This document concerns the integrase catalytic domain-containing protein from Sphingopyxis and a nanobody designed to bind it.

Target sequence: MSRDFKTDTSFVVALDVYARRGQPPILIVVDRGTSDYSIYELGDDMTGEIIAAIEQEIEAAGECPVAIETDNAICFSDDALHAWLEAKGIEHRYRQPAAIVEALIRQHSMNWGAK

Starting nanobody sequence: EVQLVESGGGLVRAGGSLRLSCAASLRLFPGINYTMGWFRQDPGKEREFVAAINWFGDSTSYPDSVKGRFTISKDNARNAVYLQMNNLKPEDTAVYYCAVKLSSRDSVKAYQYWGQGTQVTVSS

This is the structural model for those sequences.
Amino acid sequence: MSRDFKTDTSFVVALDVYARRGQPPILIVVDRGTSDYSIYELGDDMTGEIIAAIEQEIEAAGECPVAIETDNAICFSDDALHAWLEAKGIEHRYRQPAAIVEALIRQHSMNWGAK
Amino acid sequence: EVQLVESGGGLVRAGGSLRLSCAASLRLFPGINYTMGWFRQDPGKEREFVAAINWFGDSTSYPDSVKGRFTISKDNARNAVYLQMNNLKPEDTAVYYCAVKLSSRDSVKAYQYWGQGTQVTVSS
């Protein structure tokens, strides 16, 4: 089994971008079913690097998510991202950030700079 | 971007010791926790977990096959991790890889950055 063995739960990942003072922004990816998270630094090609992060999540999970969930940030509105999601059969849903994202930010506030 | 540079591999007789080093260009600190790990791979086999250290928490993890013989440690000032390998056996022969994950997943596939590997050969 590629993911943790659990009851019949669809594979969905939540994505959120978090800006940092004087550092590259980060992408936080959360598996909604397991609450596992991954963090990626984002460079100048944000769309390409968001796609690469989703590909890494597919590799780590061994399956393609049925959906990604994001807020309305402009980095998630890029046509190239949506074309790639469509080609993979991944739905883009607009949802509030995962609760664990806010907890991660609070837990690491002294270590993540000015949040 | 994170770059990992491994060193310290070589040829050693059974019962001997080696110390591997992995220096990271960690622009991921301050502010982001990560796990650094060592993995090894024989030709034709799957990559095997060897050791990991959580950077902020200092917790370490080892499989039974190396527990008590191998020790992972870190040096914050040098942004480096080490693998002390004692009482080496021929079955420890492999290419050893340093890797980093910024993930809560407990899986080799969660590791996001990998070094090029260093050969360790243990002869009888």

The structures and binding effects described here are all computed predictions, not laboratory results.

## Candidate 1: G31P, L102P, R105F

Introduced into the running best, here the starting design itself, G31P, L102P and R105F together produced a large predicted loss in binding to the target. None was carried forward. Residues are numbered by their position in each sequence above.

In the binder's first loop, CDR1, G31 had only grazed the target's H108 and W112. In its third loop, CDR3, L102 shared a backbone-to-backbone hydrogen bond with the target's I39 and rested against that residue, while R105 lay against the target's D36 and formed a salt bridge with E57. The model could not place the variant reliably, so its new contacts can't be read. A likely contributor is R105F, since phenylalanine has no charge to offer the acidic E57, but the three edits were not separated.

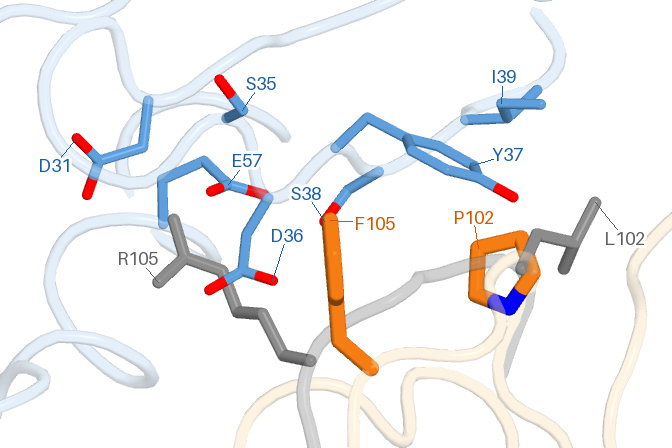
Close-up of R105F and L102P, with the old side chains in gray, the new ones in orange and target residues D31, S35, D36, Y37, S38, I39 and E57 in blue; the variant is laid onto the earlier design's pose. Throughout, dashed lines are the polar contacts of just the one model drawn; the text counts only contacts that most of the models share.

## Candidate 2: G31Y, S103M, Q112E

So here's the deal with the G31Y, S103M, Q112E variant: it was predicted to bind the target far worse. The running best stayed as it was.

G31 again started with only marginal contact. The CDR3 residues had more to lose. The side chain of S103 hydrogen-bonded to the target's S38 and to the backbone of Y37, and that of Q112 hydrogen-bonded to the backbone of I39 while lying against Y40. No dependable placement emerged for the variant. Methionine cannot replace serine's hydrogen bonds, which may explain part of the loss, though the grouping leaves each edit's share unknown.

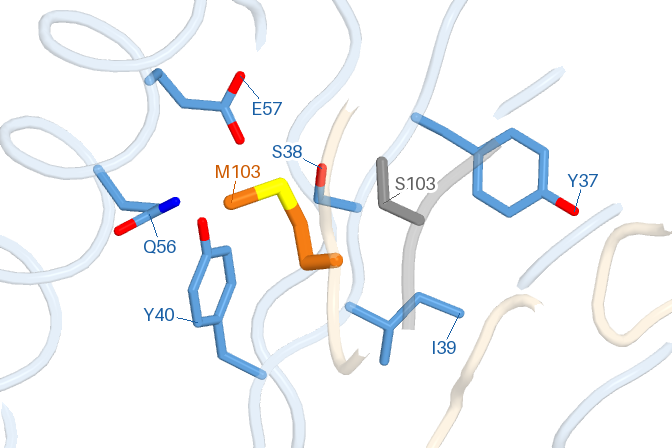
Close-up of S103M beside target residues Y37, S38, I39, Y40, Q56 and E57.

## Candidate 3: G31D, I32Y, S104L

The G31D, I32Y, S104L variant was built from the running best. Toward the target, it was predicted to be by far the weaker binder, and the edits were dropped.

In CDR1, I32 had made a greasy contact with the target's I39. In CDR3, S104 was among the best-connected residues of the binder: its side chain hydrogen-bonded to the target's D36 and to the backbone of Y37, and its own backbone paired with that of Y37. The modelled complex was too uncertain to show what replaced these contacts. Leucine has no hydroxyl, so losing the S104 side-chain bonds is a plausible cause, but not an isolated one.

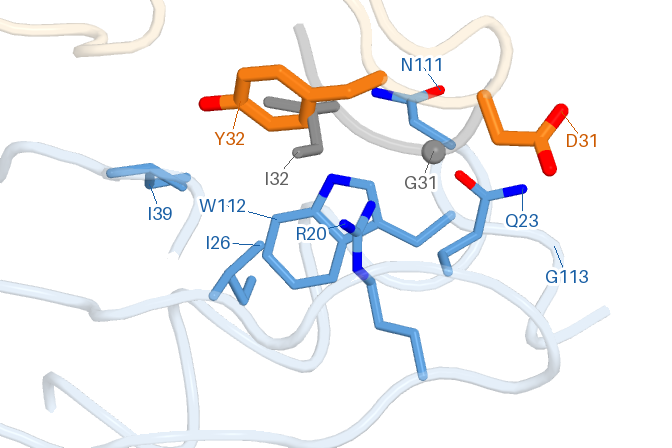
Close-up of I32Y and G31D beside target residues R20, Q23, I26, I39, N111, W112 and G113.

## Candidate 4: G31S

Predicted binding of the target by this binder after G31S remained comparable. The edit was not carried forward.

This is position 31 on its own. The glycine had grazed the target's H108 and W112; the serine grazed only H108. The binder also settled slightly differently: I32 now reached H108, and the side chain of Y113, in CDR3, hydrogen-bonded to the backbone of the target's E41. These additions brought no predicted net benefit, and the contacts don't say why. Serine is small, which may be why the site accepted it.

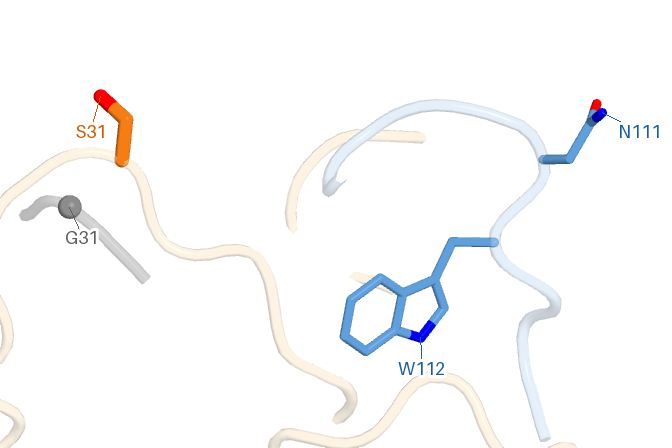
Close-up of G31S beside target residues N111 and W112.

## Candidate 5: G31K, F56N, S104A

Introduced into the running best, G31K, F56N and S104A together produced a large predicted loss in binding to the target. The running best was unchanged.

F56, in the binder's second loop, CDR2, had lain against the target's H108 and N111, and S104 held its hydrogen bonds to D36 and Y37. The variant had no trustworthy modelled position. Alanine is as small as serine but lacks the hydroxyl, so the loss would fit a need for that group at 104. Asparagine also gives up the aromatic surface of F56, and the trial cannot tell these effects apart.

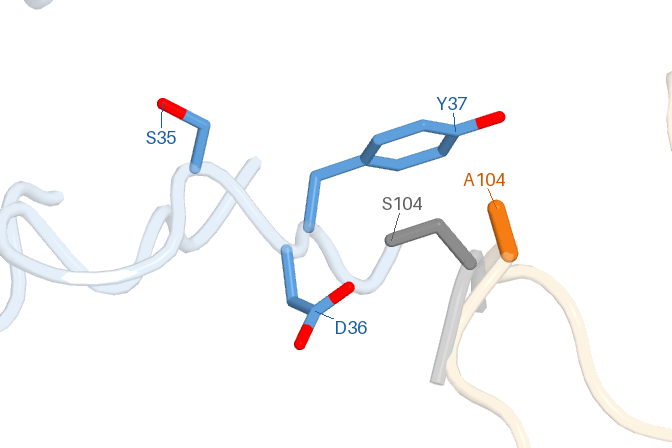
Close-up of S104A beside target residues S35, D36 and Y37, with the variant laid onto the earlier design's pose.

## Candidate 6: L28Y

So here's the deal with the L28Y variant: it was predicted to bind the target worse, a plain drop rather than a collapse. The leucine stayed.

L28 sits in CDR1 and had rested against the target's E41. The tyrosine lost that contact and only brushed R20 and Q23. Tyrosine is bulkier than leucine, so it probably no longer fitted the same spot, and its light touches elsewhere did not make up the difference.

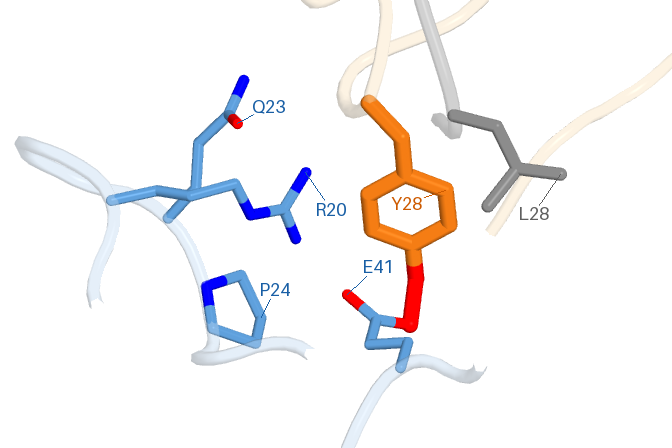
Close-up of L28Y beside target residues R20, Q23, P24 and E41.

## Candidate 7: I32D, S103F, S104V

The I32D, S103F, S104V variant was built from the running best. Toward the target, it was predicted to be by far the weaker binder, and nothing was kept.

I32 had given a nonpolar contact to the target's I39, while the side chains of S103 and S104 hydrogen-bonded along the stretch from D36 to S38. The variant could not be placed with any certainty. Aspartate puts a charge where a greasy side chain had met isoleucine, and phenylalanine and valine cannot make serine's hydrogen bonds. Any of these could contribute to the loss.

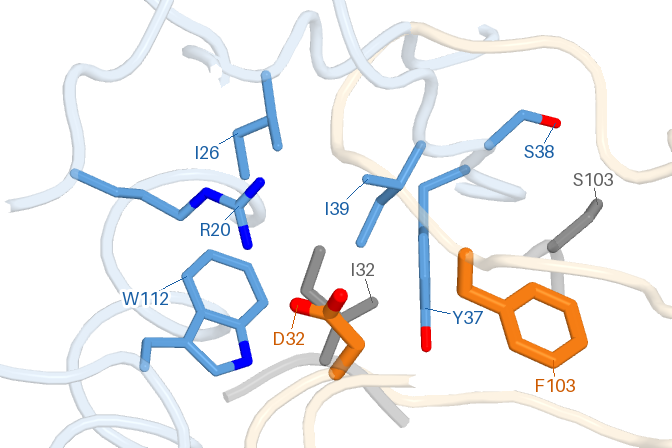
Close-up of S103F and I32D beside target residues R20, I26, Y37, S38, I39 and W112, with the variant laid onto the earlier design's pose.

## Candidate 8: T35D

Predicted binding of the target by this binder after T35D improved. The edit was carried forward, making the T35D design the new running best.

Position 35 is in CDR1 and made no lasting contact with the target, either as threonine or as aspartate. The visible changes were in CDR3: the backbone of Y111 gained a hydrogen bond to the target's Q56, and the side chain of Y113 gained one to the backbone of E41. The effect therefore looks indirect. The Y113 bond alone is a weak explanation, since it also appeared with G31S, where no gain was predicted.

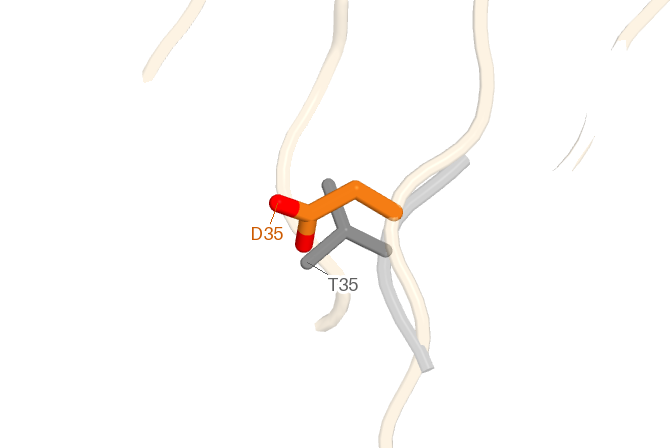
Close-up of T35D, where no target residue is close enough to be drawn.

## Candidate 9: S104G

Introduced into the running best, S104G produced a large predicted loss in binding to the target. The serine was retained.

With a single edit, the effect can be assigned to position 104. The serine's side chain had hydrogen-bonded to the target's D36 and to the backbone of Y37. Glycine has no side chain, so it cannot make those bonds, even though it still has a backbone that could pair with Y37. The modelled pose was not reliable enough to show whether that pairing survived. The likeliest reading is that the hydroxyl matters here.

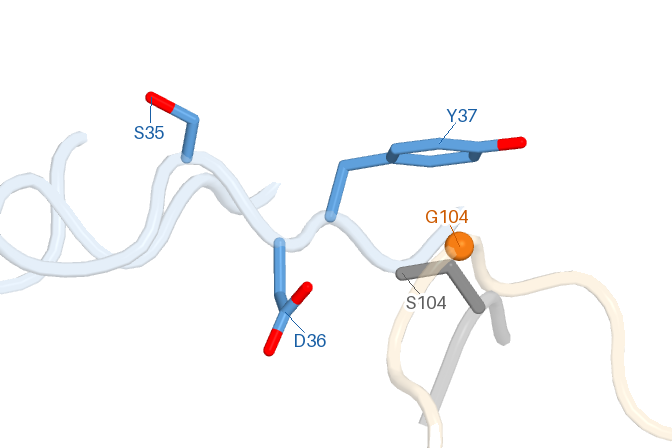
Close-up of S104G beside target residues S35, D36 and Y37.

## Candidate 10: R27M, P30V, S104W

So here's the deal with the R27M, P30V, S104W variant: it was predicted to bind the target far worse. The running best did not change.

In CDR1, R27 had no lasting target contact and P30 only skimmed the target's Q23 and W112. S104 was the well-connected member of the group, through D36 and Y37. The variant's position could not be modelled with confidence. Tryptophan is far larger than serine and cannot reproduce its hydroxyl, so S104W is the likely main problem, although the CDR1 edits were not tested apart from it.

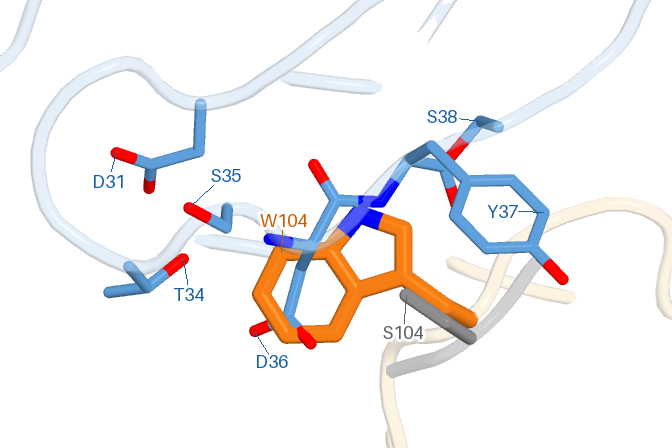
Close-up of S104W beside target residues D31, T34, S35, D36, Y37 and S38, with the variant laid onto the earlier design's pose.

## Candidate 11: Y113N

The Y113N variant was built from the running best. Toward the target, it was predicted to be by far the weaker binder, so the tyrosine was kept.

Y113 lies near the end of CDR3, where its side chain hydrogen-bonded to the backbone of the target's E41. No credible placement of the asparagine variant was found. Asparagine is polar and can hydrogen-bond, but it is much shorter than tyrosine, so it may not reach E41. Because this was a single edit, the predicted loss belongs to position 113.

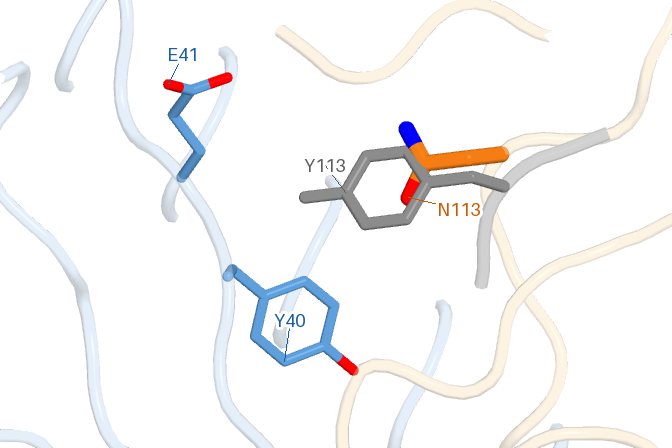
Close-up of Y113N beside target residues Y40 and E41, with the variant laid onto the earlier design's pose.

## Candidate 12: R27N, S104T, Y113D

Predicted binding of the target by this binder after R27N, S104T and Y113D deteriorated sharply. All three edits were set aside.

R27 had no lasting contact to lose. S104 had its bonds to D36 and Y37, and Y113 its bond to the backbone of E41. The model gave no usable picture of the new contacts. Threonine keeps a hydroxyl, so S104T is the mildest change seen at that position, and its own effect remains unknown. Y113D is a reasonable suspect, because aspartate is short and brings a negative charge near the target's acidic E41.

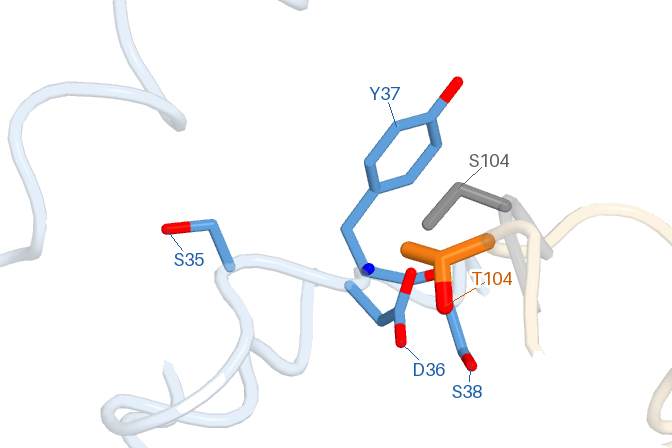
Close-up of S104T beside target residues S35, D36, Y37 and S38, with the variant laid onto the earlier design's pose.

## Candidate 13: V108E

Introduced into the running best, V108E produced no net change in predicted binding to the target. It was not carried forward.

Position 108 is in CDR3 and had no lasting target contact with either side chain. Elsewhere, the backbone of R27 gained a hydrogen bond to the target's Q23, while F29 in CDR1 lost its contact with I26 and the backbone of Y111 lost its bond to Q56. These shifts may roughly cancel. The glutamate probably points away from the target, which would explain why its charge was tolerated.

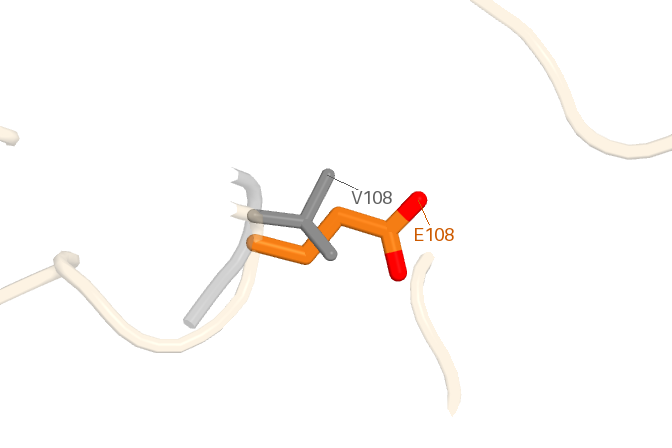
Close-up of V108E, where no target residue is close enough to be drawn.

## Candidate 14: G57D, D106P, V108E

So here's the deal with the G57D, D106P, V108E variant: it was predicted to bind the target better. All three edits joined T35D in the new running best.

Neither G57, in CDR2, nor D106 and V108, in CDR3, had held a lasting target contact. Afterward, P106 just met the target's D36, D57 and E108 still touched nothing steadily, and F29 gained a nonpolar contact with I39. Removing the negative charge of D106 near the acidic D36 may have helped. V108E had made no net difference alone, but the shares of G57D, D106P and any cooperation among the three remain unresolved.

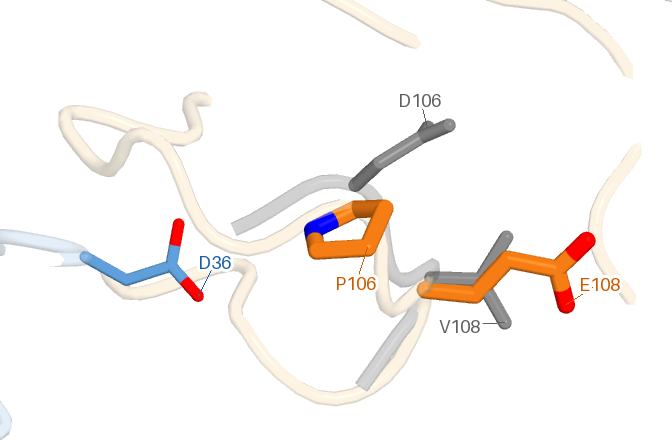
Close-up of D106P and V108E beside target residue D36.

## Candidate 15: L28F, A110I, Q112T

The L28F, A110I, Q112T variant was built from the running best. Toward the target, it was predicted to be by far the weaker binder, and its edits were discarded.

In the running best, L28 rested against the target's E41, and its backbone hydrogen-bonded to R20. A110, in CDR3, lightly met Q56 and A60, and the side chain of Q112 hydrogen-bonded to the backbone of I39. The variant's pose was too unsure to interpret. Threonine is shorter than glutamine and may not reach I39, but the bulkier side chains at 28 and 110 could be equally responsible.

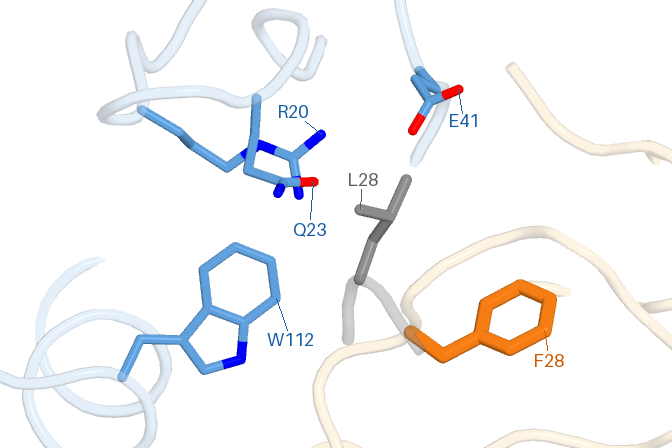
Close-up of L28F beside target residues R20, Q23, E41 and W112, with the variant laid onto the earlier design's pose.

## Candidate 16: Y113F

Predicted binding of the target by this binder after Y113F deteriorated sharply. The tyrosine stayed in place.

Phenylalanine keeps tyrosine's aromatic ring but lacks its hydroxyl. The hydrogen bond to the backbone of the target's E41 disappeared, F113 made no lasting target contact, and the backbone of Y111 also lost its bond to Q56. The natural inference is that the hydroxyl, not just the ring, is needed at 113.

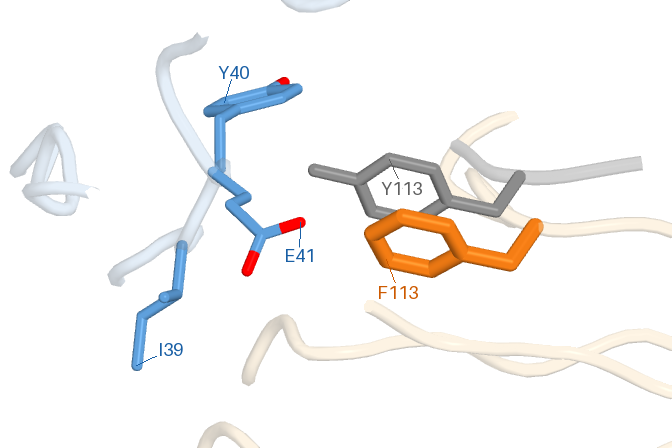
Close-up of Y113F beside target residues I39, Y40 and E41.

## The final design

The best design overall was the running best from candidate 14, carrying T35D, G57D, D106P and V108E. It was predicted to bind far better than the starting design, with moderate confidence in its modelled interface.

Final nanobody sequence: EVQLVESGGGLVRAGGSLRLSCAASLRLFPGINYDMGWFRQDPGKEREFVAAINWFDDSTSYPDSVKGRFTISKDNARNAVYLQMNNLKPEDTAVYYCAVKLSSRPSEKAYQYWGQGTQVTVSS

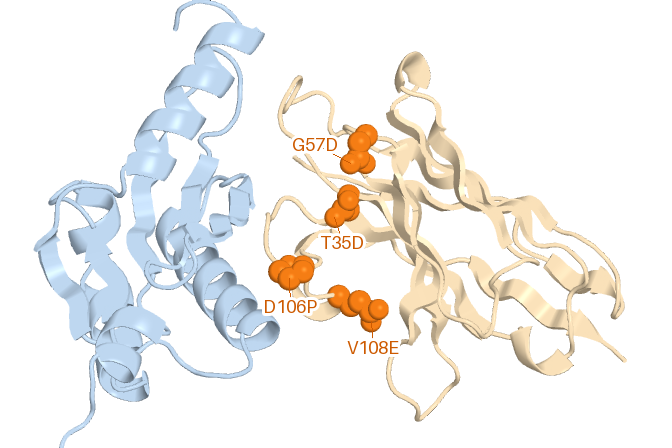
The whole final complex, with the target in pale blue, the binder in pale orange and the side chains that differ from the start shown as orange spheres.

## What this target wants from a binder

The predictions favor a CDR3 that follows the target's strand from D36 to E41 with small or polar side chains that hydrogen-bond. Position 104 has the strongest case for serine: glycine alone brought a large predicted loss, and every other replacement sat in a failing group. Threonine's own effect is still open. Position 113 favors tyrosine, since asparagine and phenylalanine each failed alone.

S103 and Q112 also appear worth keeping for their hydrogen bonds, and L102 for its pairing with I39, but their replacements were tested only in groups. The same doubt applies to R105. Its positive charge suits an acidic part of the target, and in the final model it forms salt bridges with D31 and E57.

In CDR1, the predictions favor nonpolar side chains facing the target. Leucine beat tyrosine at 28 in a direct test. Isoleucine at 32 meets I39 and H108 in the final model, though its replacements were never isolated. Position 31 accepted serine without a net change; larger or charged residues there appeared only in failing groups. F56 touched the target at the start but is not among the final model's main contacts, so its importance is uncertain.

Away from direct contact, T35D helped alone, while G57D, D106P and V108E helped as a set. Acidic residues can therefore be acceptable where they don't face the target's own acidic side chains. What the predictions advise against is removing the hydroxyls at 104 and 113. More tentatively, they also caution against greasy replacements at 103 and loss of the positive charge at 105.